A nanobody against 3-dehydroquinate dehydratase

A surface that mixes hydrocarbon with charge poses a problem of chemical balance: a binder must cover the nonpolar groups without stranding the polar ones. The site on 3-dehydroquinate dehydratase from Methanosphaerula palustris is such a surface, built from helices, strands and loops. All structures and changes in binding described here are computed, not measured.

Target sequence: MPLAAASGADLIEIRLDLFPTADLENLPALLREVSLPLIVTVRSRAEGGRFTGGPEEWRALVTPYLPVARYVDIEQRFSSCAPAIRAAGVKVIASFHTPTILKEDELVAIEARLRTFGDLPKIVTGVGTRDDLLTLLQFTSSRTAPICTSIMGEQCRFGRGLLPLFSSMLVYCYITTPASAGQYPVGEMRTILSLLT

Starting nanobody sequence: EVQLVESGGGLVQAGGSLGLSCSASGLTFSYNAMGWYRQAPGKQREFVARINRYGNAKYADTVKGRFTISRDNAKNTVYLQMNSLKPEDTAVYYCSSLDNLLDEYWGQGTLVTVSS

A model of the two together, with the target as the first chain:
């Protein structure tokens, strides 16, 4: 928590799926002390995390954190939970993660689907070539409503620094240990964006 | 309290130019995306331009090549330079601010009238 503020982060994502069950008992109380806005996330195994339960178990894990959350990340498989979270005054990041390289029409279809239940779509895709990256950049830039896009993996990882310049709203970084391959430390990302702007 | 105050509106002939500015207070200006929207009488408010915190601008197709958005973070001010104005550009122009929590703030608007 204090390390995140010293590193210059604007928001903190809490990946509940990465915590041992024993550590979750006191976490809500500790998070009440955090001054930065919180994104609460339970990432399913299907989309690169550790959570293996269904929607009911997912909701039970998330619910204690609603009083401190500014965002909850919701994958499509848990989209039935979105109305209750929004009713609690919490905004929804509607997320989709795939290692697959997606074409523009596929990206548009996914965006439309995510906007049915989320306030901010987040689409994370595989990128194999620089032409794949150009497709993702052009898609991101052509949206008129807020969106977040990112890259899964280390291939063309520098694209994570370009996407904010093409109107991706958030860039996900790490403080001490990457949550996924290809992430930059928050300090390095701030430097990259400062130099490119 | 967040305040966005537009200025620079007025009457201009078709083909002419006009510069709008928007002064912001009560927010961390350098962290927010800033934008301009417009609303003609009887029409829905429409997007005109947005400039993100990193200085990258986006424009509606109807204004590309004619309008330029810029920002001065030291003055907490966003600008809209409007060139080659057309009667269709007549509207109330609103300044907007959007943070990364999706909180949106709006100014009171400034009227731009383009006469033929």

Numbering is sequential along each chain, not by antibody convention. The binder's CDR2 loop lies mainly against the target's Ser141 to Thr144 and Pro164 to Leu165, while CDR3 covers the region around Tyr71 and Met169. Each variant is made from the baseline, the best design so far, and compared with it.

The Tyr54→Leu variant is predicted to be a far worse binder than the baseline. In CDR2, the tyrosine rests against the target's Pro164, Leu165, Leu193 and Thr197; with leucine, no reliable binding pose emerges. A smaller aliphatic group probably cannot span this largely helical patch as the ring does.

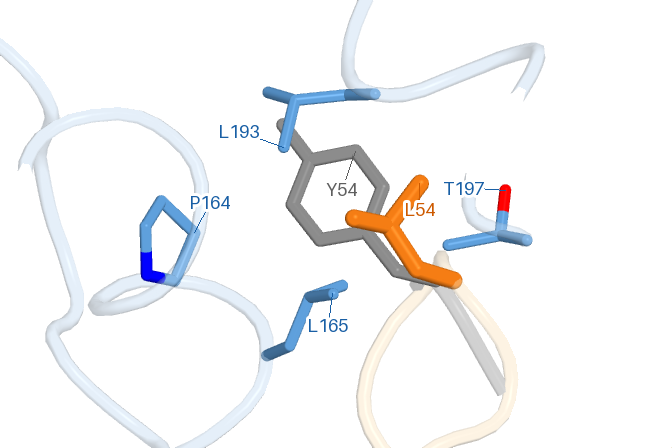
Tyr54→Leu, laid onto the earlier pose, with the old side chain gray, the new one orange and the target's Pro164, Leu165, Leu193 and Thr197 blue. In every panel, a dashed line is a polar contact in that particular model; some don't hold up in repeat predictions, and the text doesn't count them.

Leu101→Asn pushes predicted binding sharply downward. This CDR3 leucine lies against the target's Pro37, Arg70 and Tyr71, and its backbone hydrogen-bonds to Lys91. The variant cannot be placed with confidence, perhaps because a polar amide suits this packing role poorly.

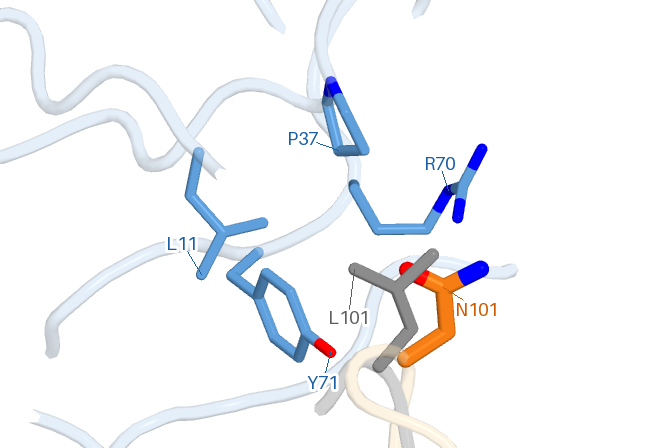
Leu101→Asn with the target's Leu11, Pro37, Arg70 and Tyr71.

The binder is changed by Asp99→Tyr, and severe impairment of binding is predicted. The CDR3 aspartate only grazes the target's Met169, and the variant's pose is uncertain, so the contacts do not explain the loss.

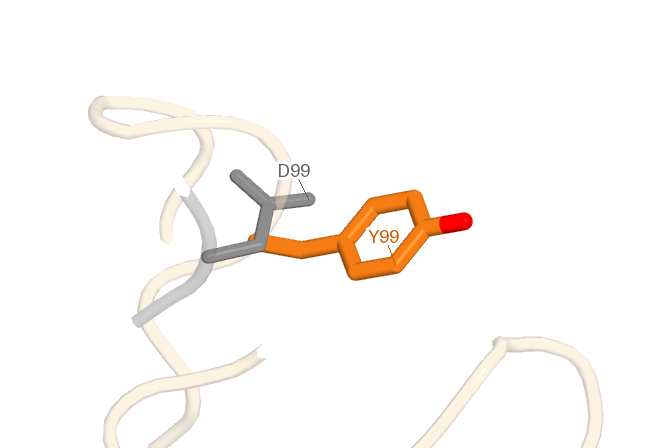
Asp99→Tyr, with no target residue close enough to be drawn.

The Leu101→Ile + Leu102→Arg variant is expected to bind far less well than the baseline. Next to Leu101 in CDR3, Leu102 sits among the target's Tyr71, Asp119, Pro146 and Met169, with a backbone hydrogen bond to Lys91. The variant has no dependable pose. Altered branching and a buried charge are both plausible costs, but cannot be separated.

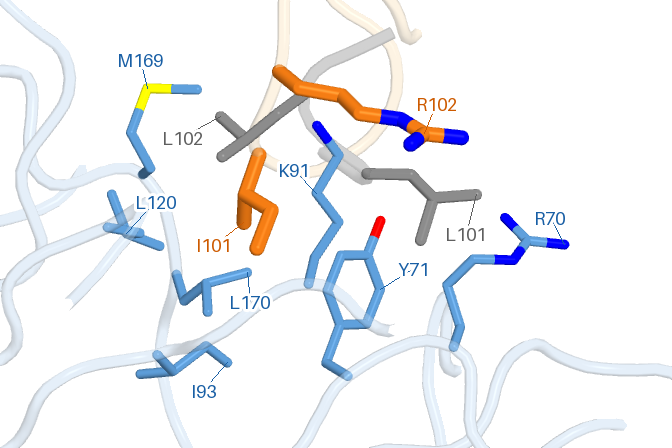
Leu101→Ile + Leu102→Arg with the target's Arg70, Tyr71, Lys91, Met169 and Leu170.

Leu101→Met drives computed binding steeply down. No convincing complex replaces the leucine's packing on the target's Pro37, Arg70 and Tyr71. Since methionine is also nonpolar, the position seems to need leucine's compact, branched shape as well as its hydrophobicity.

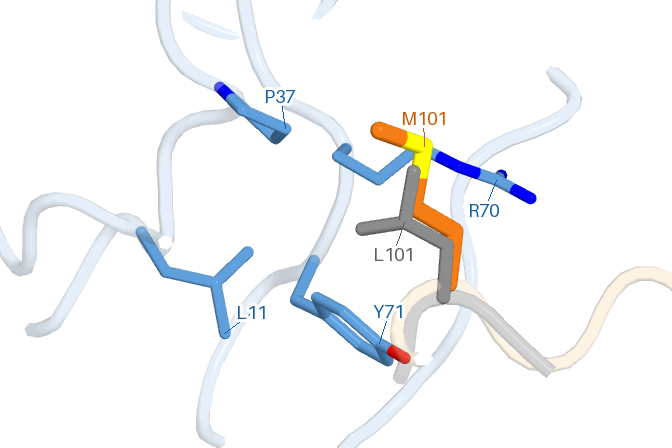
Leu101→Met with the target's Leu11, Pro37, Arg70 and Tyr71.

With Leu98→Val + Leu101→Tyr, a large loss of binding is predicted. Valine shortens a CDR3 side chain that touches the target's Met169, while tyrosine brings more bulk to the space beside Pro37 and Tyr71. The pose is unresolved, and either mutation could be responsible.

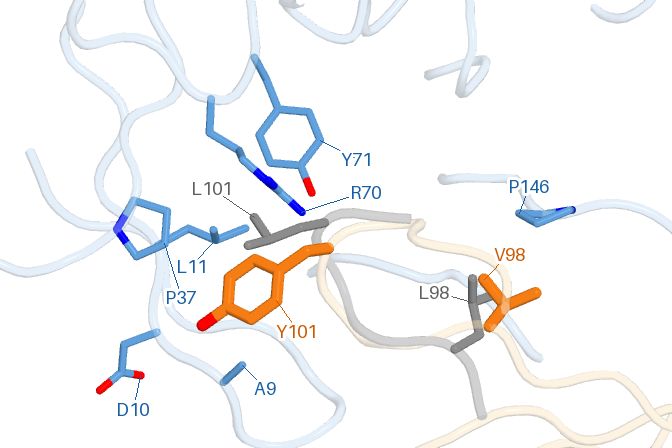
Leu98→Val + Leu101→Tyr with the target's Leu11, Pro37, Arg70, Tyr71 and Pro146.

The Asp103→Trp variant is modelled as a much poorer binder than the baseline. The CDR3 aspartate forms salt bridges with the target's Arg70 and Lys91. A bulky, neutral indole cannot reproduce them, which may be why no trustworthy pose is found.

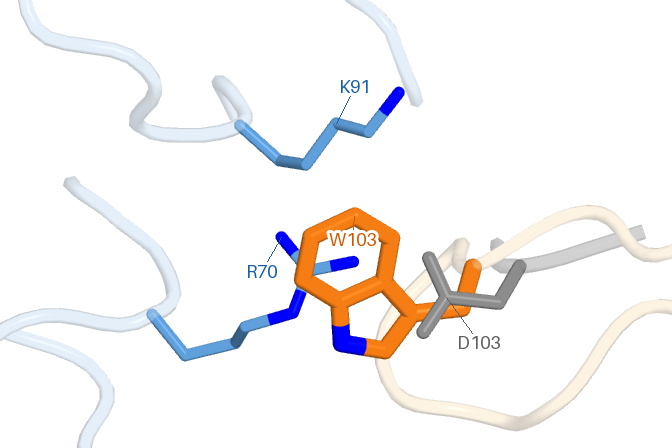
Asp103→Trp with the target's Arg70 and Lys91.

Arg53→Asn moves predicted binding downward. The CDR2 arginine pairs with the target's Asp10, though it also lies near the like-charged Arg190; asparagine makes no lasting contact. Elsewhere, the binder's Leu98 gains packing on the target's Pro146, but Leu101 and Asp103 lose their bonds to the target's Lys91. The salt bridge apparently outweighs the nearby repulsion.

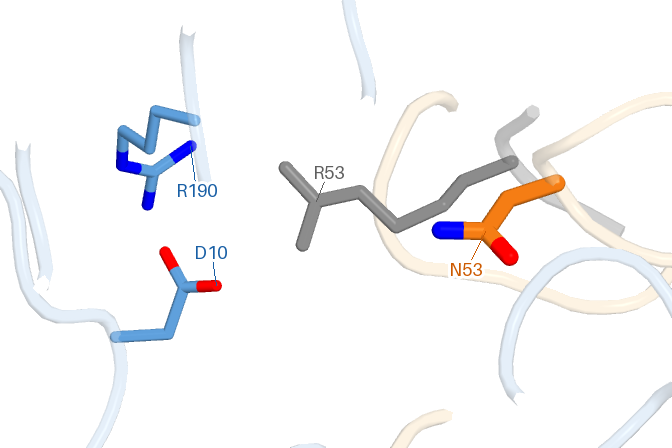
Arg53→Asn with the target's Asp10 and Arg190.

The binder is changed by Asp103→Arg, and the prediction is weaker binding. A positive charge replaces the partner of the target's Arg70 and Lys91, and the pose becomes uncertain. Repulsion is plausible, but neutral tryptophan fares worse still, so loss of the small acidic group may be the common cause.

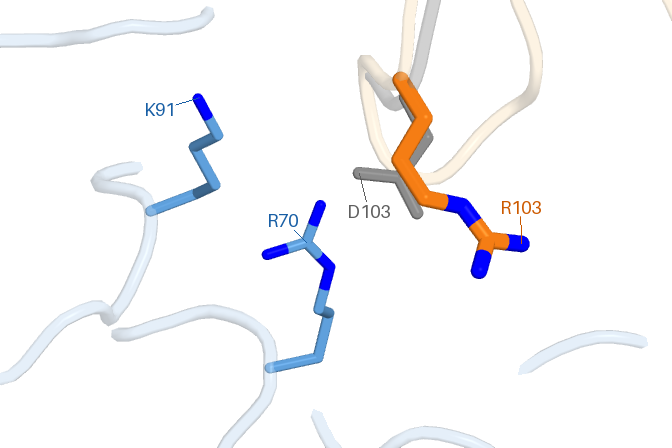
Asp103→Arg with the target's Arg70 and Lys91.

The Asn100→Ile variant is predicted to be a better binder than the baseline. In CDR3, asparagine touches the target's Leu11 and hydrogen-bonds through its backbone to Tyr71. Isoleucine keeps both contacts and also packs against Asp10. A compact hydrocarbon probably suits Leu11 better than an amide does. This variant becomes the baseline.

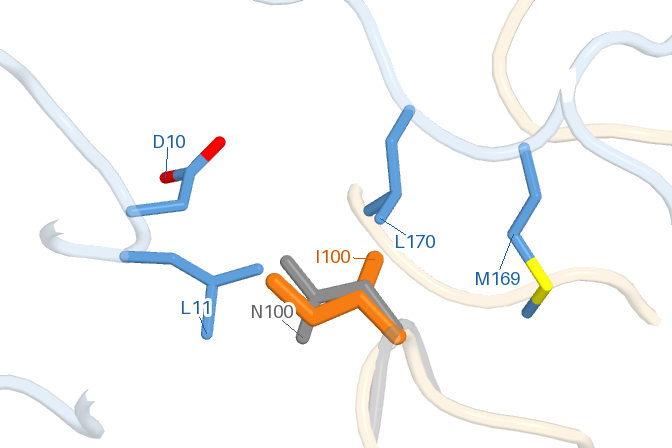
Asn100→Ile with the target's Asp10, Leu11, Met169 and Leu170.

Ile100→Arg sends expected binding far downward. Isoleucine's fit against the target's Asp10 and Leu11 gives way to an undetermined pose. Although Asp10 offers an opposite charge, a long, strongly hydrated side chain seems ill suited to this spot.

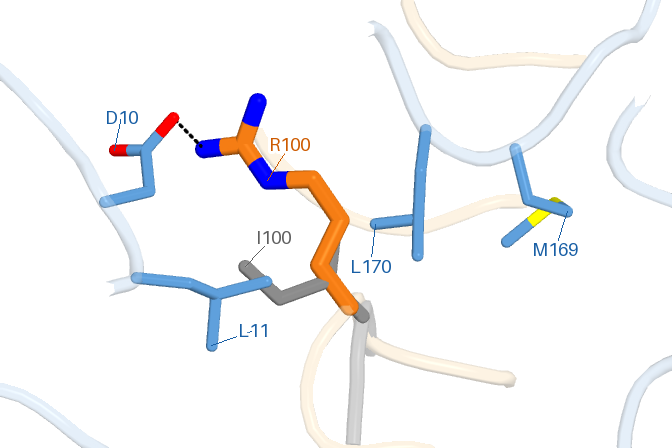
Ile100→Arg with the target's Asp10, Leu11, Met169 and Leu170.

With Tyr54→Met, the computed effect on binding is impairment. Methionine leaves the tyrosine's patch for the target's Ser141 and Phe166, and the pose shifts. The binder's Asn52 and Arg53 find new hydrogen bonds to the target backbone, but Arg50 loses the target's Thr144, Asn52 loses Pro164, and Arg53 loses Asp10. Taken with the leucine result, this suggests that the ring holds CDR2 in register.

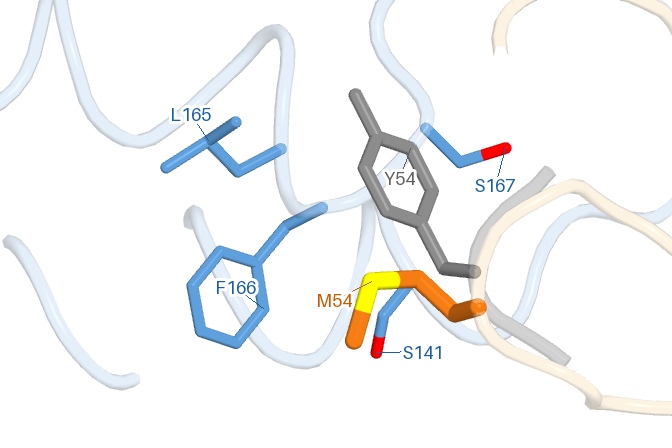
Tyr54→Met, with the old binder laid onto the new pose, beside the target's Ser141, Leu165, Phe166 and Ser167.

The Tyr31→His variant is expected to bind better than the baseline. This CDR1 tyrosine packs against the target's Asp10, whereas histidine only brushes it. A smaller polar ring may be easier to accommodate beside a carboxylate, but the contacts do not establish the reason. His31 joins Ile100 in the baseline.

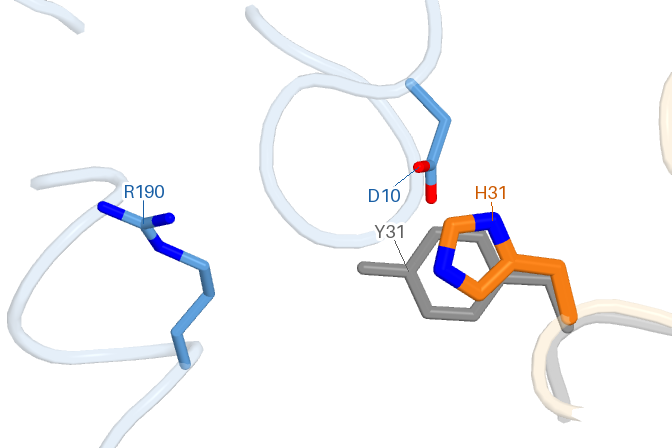
Tyr31→His with the target's Asp10 and Arg190.

Ile100→Phe lowers predicted binding. Phenylalanine retains the contacts with the target's Asp10, Leu11 and Tyr71, yet its neighbours are disturbed. The binder's Leu101 loses its packing on Tyr71, and both it and Asp103 lose their bonds to the target's Lys91, although Leu102 gains packing on that lysine. The ring may be too large for the loop to stay seated.

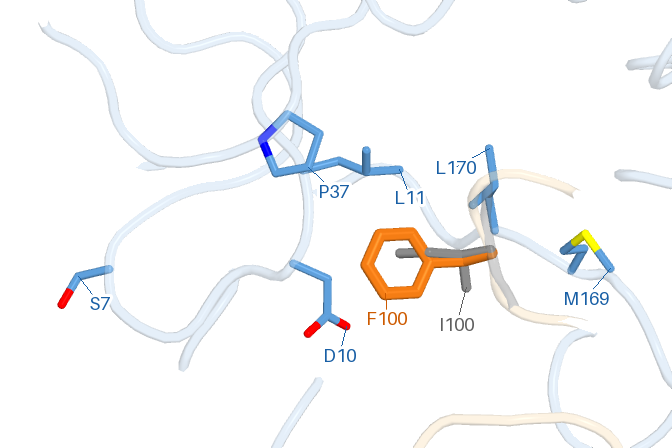
Ile100→Phe with the target's Asp10, Leu11, Pro37, Met169 and Leu170.

The binder is changed by Asp99→Glu, and a major loss of binding is predicted. The aspartate's marginal contact with the target's Met169 offers no explanation, and the variant lacks a reliable pose. Because charge is conserved, side-chain size or loop conformation may be what matters.

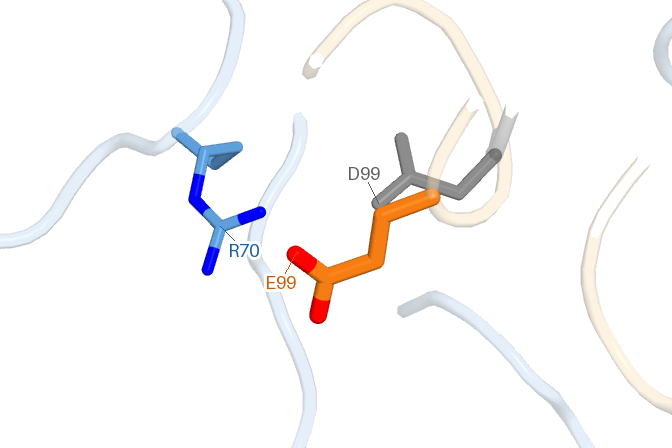
Asp99→Glu with the target's Arg70.

The Asn56→Phe variant is modelled as about as good a binder as the baseline. The CDR2 asparagine packs on the target's Leu165 and hydrogen-bonds to its backbone and to Ser167. Phenylalanine gives up those bonds and packs on both Leu165 and Phe166. The exchange appears roughly even, and the baseline keeps asparagine.

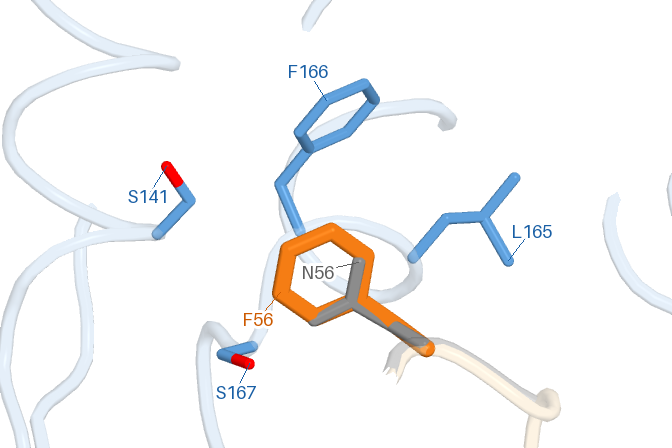
Asn56→Phe with the target's Ser141, Leu165, Phe166 and Ser167.

Asn56→Thr + Asp99→Gly pushes predicted binding upward. Threonine keeps the packing and backbone hydrogen bond at the target's Leu165 but not the bond to Ser167, and glycine, like aspartate, hardly reaches Met169. The binder also loses the bonds from its Arg50, Leu101 and Asp103 to the target's Thr144, Lys91 and Arg70, respectively. The contacts therefore do not explain the gain. Glycine may relieve strain in CDR3, but neither mutation can be credited alone. Both are carried forward.

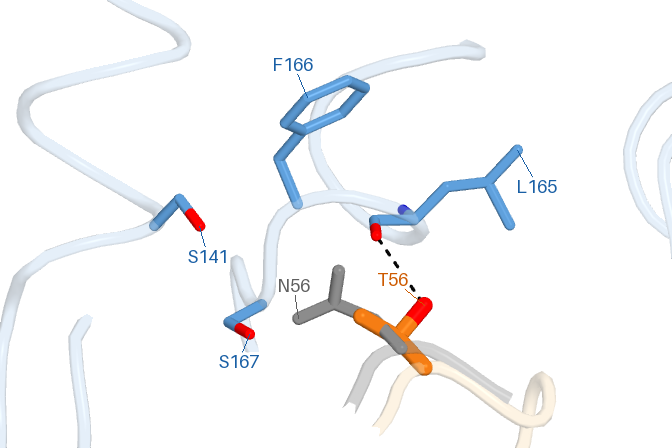
Asn56→Thr with the target's Ser141, Leu165, Phe166 and Ser167.

The best design overall carries Tyr31→His + Asn56→Thr + Asp99→Gly + Asn100→Ile. It is predicted to bind far better than the starting nanobody, with moderate confidence in the modelled interface. In this complex, the binder's His31 hydrogen-bonds to the target's Asp10.

Final nanobody sequence: EVQLVESGGGLVQAGGSLGLSCSASGLTFSHNAMGWYRQAPGKQREFVARINRYGTAKYADTVKGRFTISRDNAKNTVYLQMNSLKPEDTAVYYCSSLGILLDEYWGQGTLVTVSS

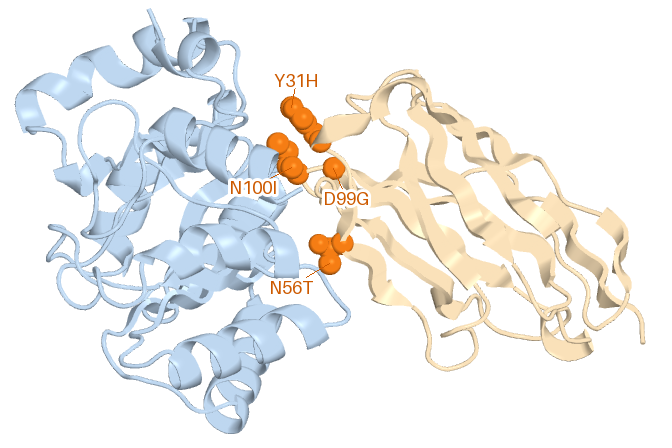
The final complex, with the target pale blue, the binder pale orange and the side chains that differ from the start as orange spheres.

For this target, the predictions favor closely fitted packing in two regions. In CDR2, they favor Tyr54 spanning the target's Pro164, Leu165, Leu193 and Thr197. In CDR3, they favor a compact hydrophobe, Ile100, against the target's Leu11, and Leu101 against Pro37, Arg70 and Tyr71. The binder's Leu98 and Leu102 cover the target's Pro146 and Met169, though neither is tested alone.

Around this core, the predictions favor Arg53 and His31 facing the target's Asp10, while the binder's Asn52 and Lys58, both untested, hydrogen-bond to the target backbone. Binder position 56 tolerates polar or aromatic groups, with threonine favored in company with Gly99. Aspartate remains preferred at binder position 103, even though its salt bridges do not persist in the final model.

The changes to avoid in the binder are an aliphatic side chain at 54, loss of the arginine at 53, a larger residue at 99, a long cation or an aromatic ring at 100, departure from leucine at 101, and bulky neutral or positive groups at 103.